# Nanobody replacements at a helical face of ribonuclease HI

The target was bacterial ribonuclease HI, an enzyme that cleaves the RNA strand of RNA–DNA hybrids. The site spanned a helical surface with its adjoining loops and a strand, mixing hydrophobic, polar and basic side chains.

Target sequence: MYQMYSDGGARGNPGRAATGIIIKDQTGKTLYRLSKYLGIATNNQAEYAALIQGLKFLTQKGIKIVACYLDSELVVRQLNGLYRIKDQKIKEKYQQLSLLISKFKKVTFKHIYRENNVEADKLVNQTLDKVDPVRN

Starting nanobody (VHH) sequence: DVQLVESGGGVVQPGGSLRLSCVASGYAFIRGLMGWYRQAPGKEREKVAHITAYGGTDYADSAKGRFTISRDESKNTVYLQMNSLRPEDTAAYYCRAIGIGPFGDYWGQGTLVTVSS

All structures and outcomes were computed, so statements about binding describe predicted interface quality, untested by experiment. Numbering runs sequentially along each chain and follows no antibody scheme.

In the starting model, the binder's CDR2 lay against target Y94, Q95 and their neighbours. CDR1 reached from target G81 to S102, and CDR3 met target L79 and F109. This nanobody served as the current lead until a design outperformed it.

## CDR1 and CDR2 along the helix

Design 1 combined R to I at position 31, T to D at position 52 and Y to F at position 54, and came out behind in the prediction. Binder R31 had rested on target G81, while T52 had hydrogen-bonded to target Q95 and Y54 to the backbone of target I85. Losing the tyrosine hydroxyl or putting a charge near target L99 could have been costly, but the variant had no reliable placement to inspect.

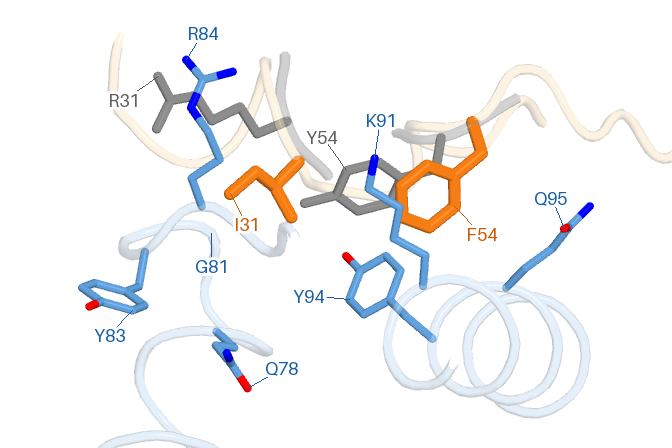
Y to F at position 54 and R to I at position 31 near target G81, Y94 and Q95, with old side chains gray, new ones orange and target residues blue. Only one of the repeated predictions is pictured each time, with dashes for its possible hydrogen bonds; the text follows the consensus of the predictions, so the two can differ.

Design 2 made A to I at position 28, H to K at position 50 and T to S at position 52, a set expected to hurt. Binder H50 had lain against target S102, and T52 against target Q95, S98 and L99, whereas A28 had no stable partner. Removing the ring and the threonine methyl may have thinned this packing, although the new pose was uncertain.

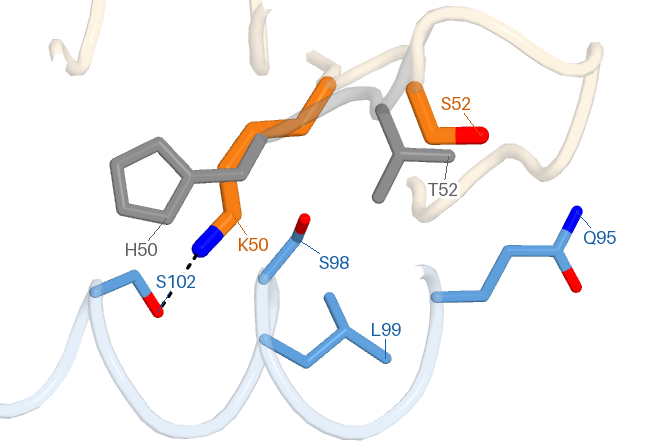
T to S at position 52 and H to K at position 50, beside target Q95, S98, L99 and S102.

## CDR3 and the edge of CDR1

With I to V at position 100, design 3 came out about level and was not kept. The shorter side chain still touched target L79 but traded F109 for N80. Elsewhere, binder R31 lost its backbone hydrogen bond to target Y94, and T52 left target L99. Either branched hydrophobic residue seemed acceptable here.

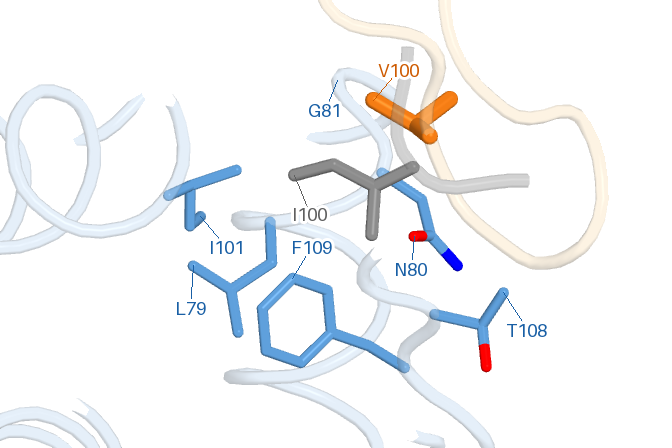
I to V at position 100, with target L79, N80, I101 and F109.

Design 4, A to T at position 28, left the prediction essentially unchanged and was set aside. Neither residue engaged the target consistently. Binder T52 lost its hydrogen bond to target Q95, and Y54 its packing there, without evident cost.

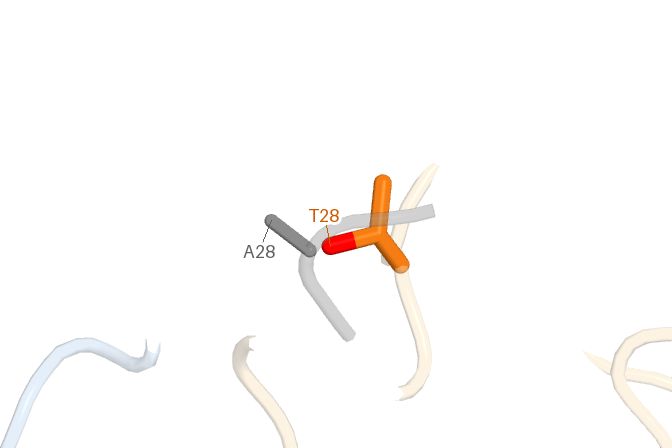
A to T at position 28, with no target residue close enough to draw.

## Around the helix and its adjoining loops

Design 5 carried G to K at position 32, L to K at position 33 and Y to D at position 54. It fell behind in the prediction. Binder G32 had grazed target Y94, L33 had covered target S98 and S102, and Y54 had nestled among target I85, K91, Y94 and Q95. No dependable pose emerged, perhaps because charged groups are costly to bury in such close packing.

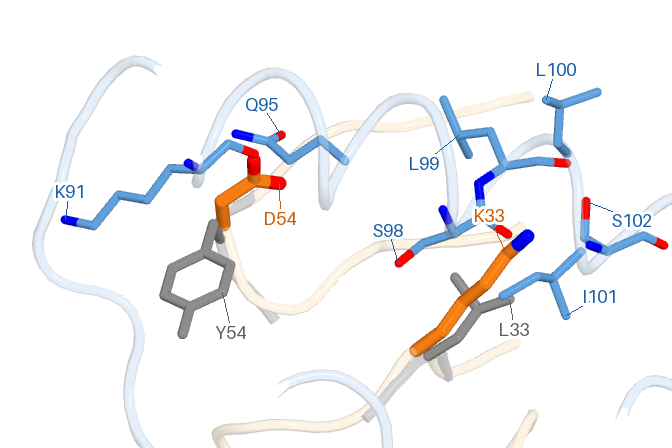
Y to D at position 54 and L to K at position 33, laid onto the earlier pose near target K91, Q95, S98 and S102.

In design 6, A to I at position 28, Y to F at position 54 and F to Y at position 103 were together expected to hurt. Of the original residues, only Y54 had made steady contact. Phenylalanine could not reproduce its hydrogen bond to target I85, but with an unsettled pose and simultaneous replacements, the cause remained open.

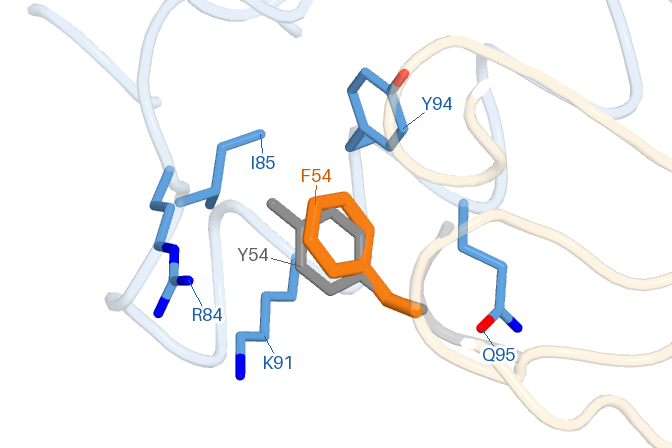
Y to F at position 54, among target I85, K91, Y94 and Q95.

R to G at position 96 put design 7 behind in the prediction. Binder R96 had only brushed target K105, too little to explain why the variant could not be placed reliably. Glycine may have loosened the base of CDR3.

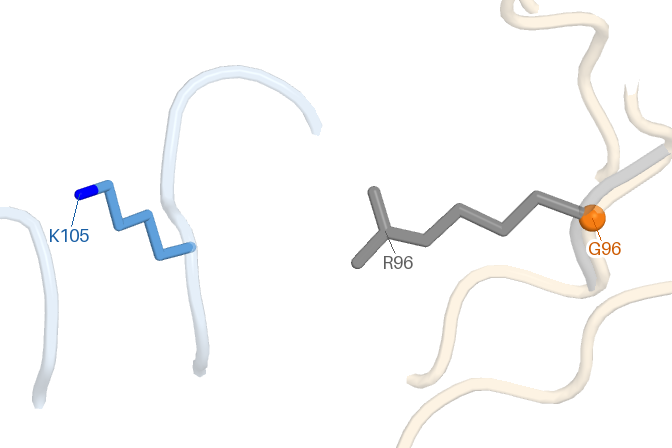
R to G at position 96, laid onto the earlier pose beside target K105.

Design 8 changed Y to L at position 54 and also came out behind the current lead in the prediction. Leucine offered neither the flat ring that had met target K91, Y94 and Q95 nor a hydroxyl for the I85 backbone, and its pose was unresolved. Hydrophobicity alone apparently did not suffice.

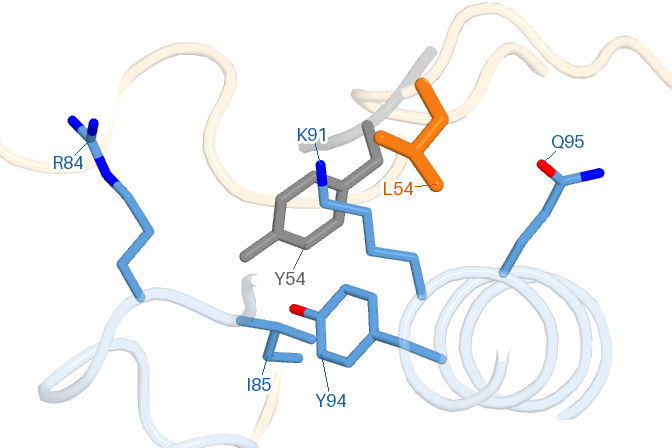
Y to L at position 54, near target I85, K91, Y94 and Q95.

## The CDR1 rim and CDR2 turn

Design 9, I to F at position 30, came out ahead in the prediction and became the current lead. Neither side chain held a steady target contact in this comparison, so contacts did not explain the gain. The ring may have supported the shape of CDR1.

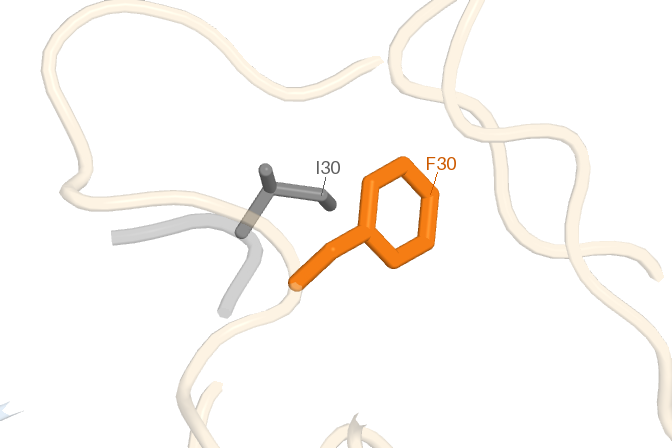
I to F at position 30, with no target residue within drawing range.

Design 10 added L to F at position 33, A to R at position 53 and Y to F at position 54, and was expected to hurt greatly. Binder L33 had sat on target S98, A53 had skimmed target Y94, and Y54 had hydrogen-bonded to target I85. Extra bulk against the helix was a plausible problem, though no trustworthy pose was available to show it.

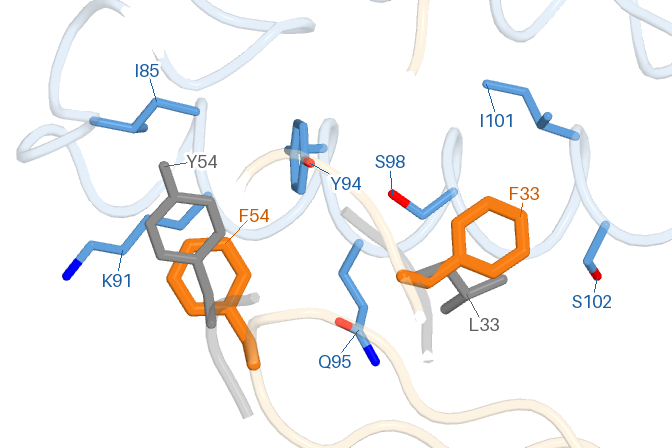
Y to F at position 54 and L to F at position 33, with target I85, Y94, S98 and S102.

For design 11, G to L at position 56 made little predicted difference. The backbone hydrogen bond to target Q95 persisted, leucine added packing on target Q95 and L99, and binder L33 also reached L99. These extra contacts brought no clear benefit, and the current lead stayed.

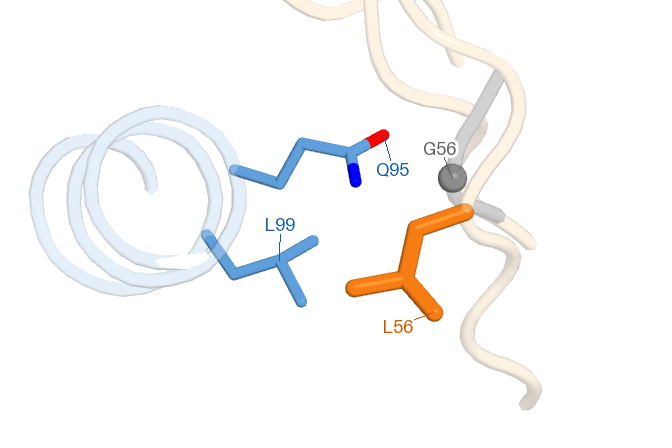
G to L at position 56, beside target Q95 and L99.

## CDR3 and the central packing surface

Design 12 introduced G to R at position 99 and came out far ahead in the prediction. The arginine had no persistent target partner. However, binder H50 gained packing on target L99, A53 settled against target Y94, and R96 hydrogen-bonded to the backbone of target S102, while R31 lost a bond to the backbone of target G81. Replacing flexible glycine may have helped indirectly by shaping CDR3. The current lead now carried F30 and R99.

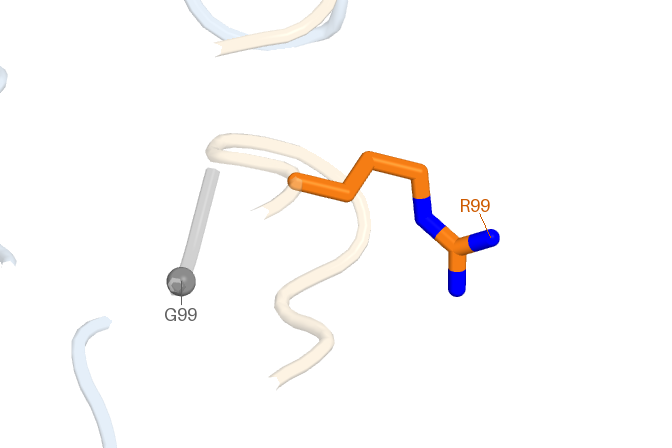
G to R at position 99, with the old binder laid onto the new pose and no target residue near enough to draw.

L to M at position 33 left design 13 far behind in the prediction. Methionine extended leucine's contact with target S98 to L99 and S102, and binder R31 regained its bond to target G81. Yet binder H50 lost target L99, R96 lost its bond to target S102, and I100 lost target S98. The longer side chain seemed to gain contact at its neighbours' expense.

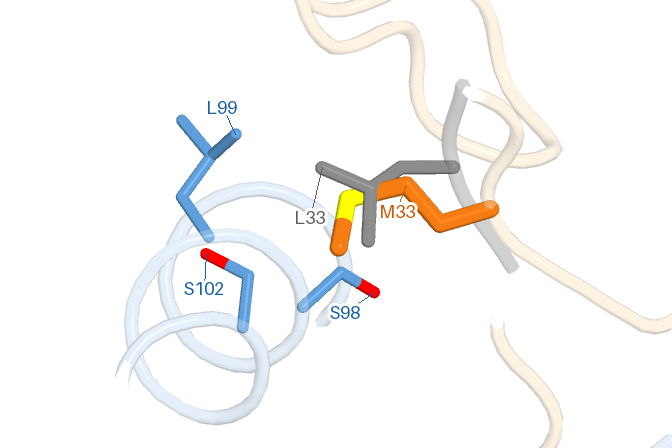
L to M at position 33, against target S98, L99 and S102.

Design 14 joined G to S at position 32, G to L at position 56 and I to V at position 100, a combination expected to help. All were carried into the current lead. Binder S32 made no steady contact where glycine had grazed target Y94, and L56 added packing on target Q95. V100 kept target Y94, S98, I101 and F109 but released L79.

Binder R31 also gained hydrogen bonds to the backbones of target Q78 and Y83, plus packing on I85. Meanwhile, binder F30 lost a contact with target R84, A53 left target Y94, and Y54 lost its bond to target I85. L56 and V100 had each been neutral in earlier backgrounds, but S32 was never tested alone, so the gain could only be assigned to the set.

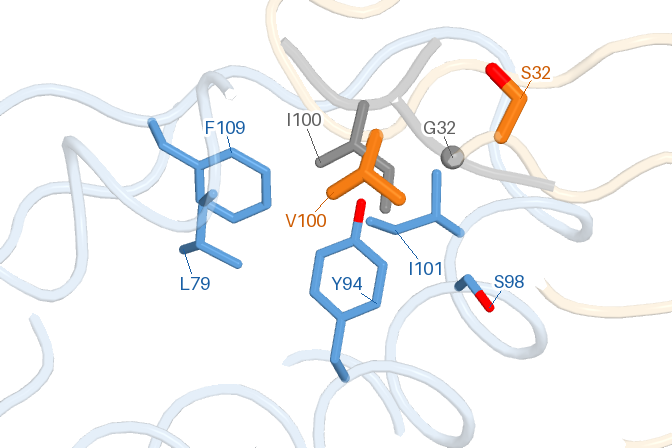
I to V at position 100 and G to S at position 32, with target L79, Y94, S98, I101 and F109.

Design 15 made Y to F at position 54, R to V at position 96 and P to V at position 102, and came out far behind in the prediction. F54 preserved the packing on target K91, Y94 and Q95. Position 96 lost its faint touch on target S102, and position 102 its contact with target N80. Although binder V100 reached target L79, G101 lost its backbone hydrogen bond to that residue, and F103 left target I101 and K105. This pattern suggested a disturbed CDR3 without singling out a replacement.

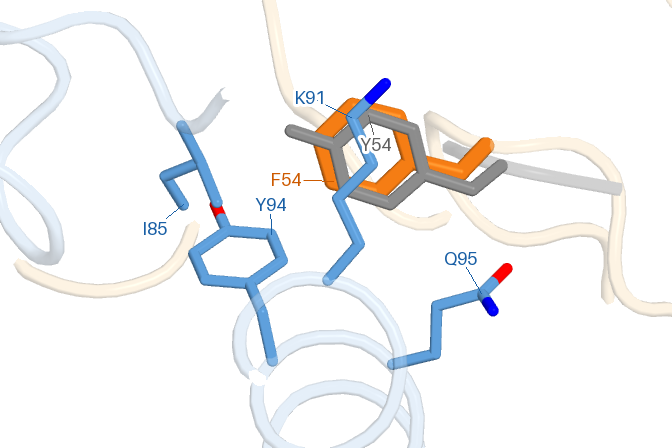
Y to F at position 54, shown with target I85, K91, Y94 and Q95.

## The whole interface

Design 14 was the best overall, far ahead of the start in the prediction and with a confidently modelled interface. It carried F30, S32, L56, R99 and V100.

Final sequence: DVQLVESGGGVVQPGGSLRLSCVASGYAFFRSLMGWYRQAPGKEREKVAHITAYGLTDYADSAKGRFTISRDESKNTVYLQMNSLRPEDTAAYYCRAIRVGPFGDYWGQGTLVTVSS

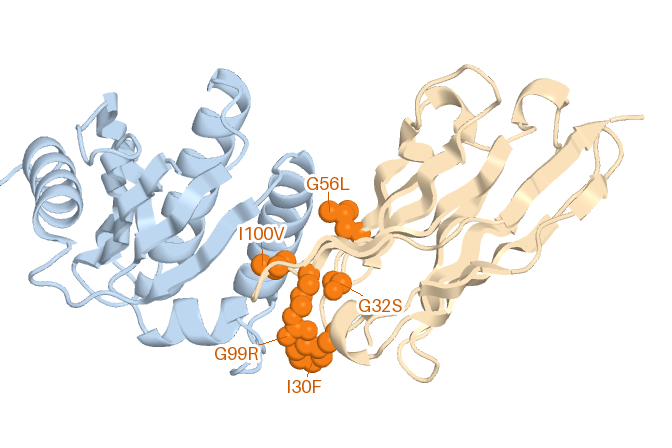
The final complex, with the target pale blue, the binder pale orange and side chains differing from the start as orange spheres.

Along the target helix, the predictions favored leucine at binder position 33 against target S98 and L99, threonine at 52 bonding to target Q95, and tyrosine at 54 against target K91, Y94 and Q95. Arginine at 31 supplied hydrogen bonds to the target backbone at Q78 and Y83. In CDR3, they favored a branched hydrophobic residue at 100 facing target I101 and F109, followed by G101 and P102 at target L79 and N80, and aromatic F103 reaching the strand. F30, R96 and R99 were preferred despite limited direct contact.

The predictions argued against methionine at 33, leucine at 54 and glycine at 96. With less certainty about individual causes, they also disfavored combinations that brought charge or bulk against the helix, or that replaced both R96 and P102 in CDR3.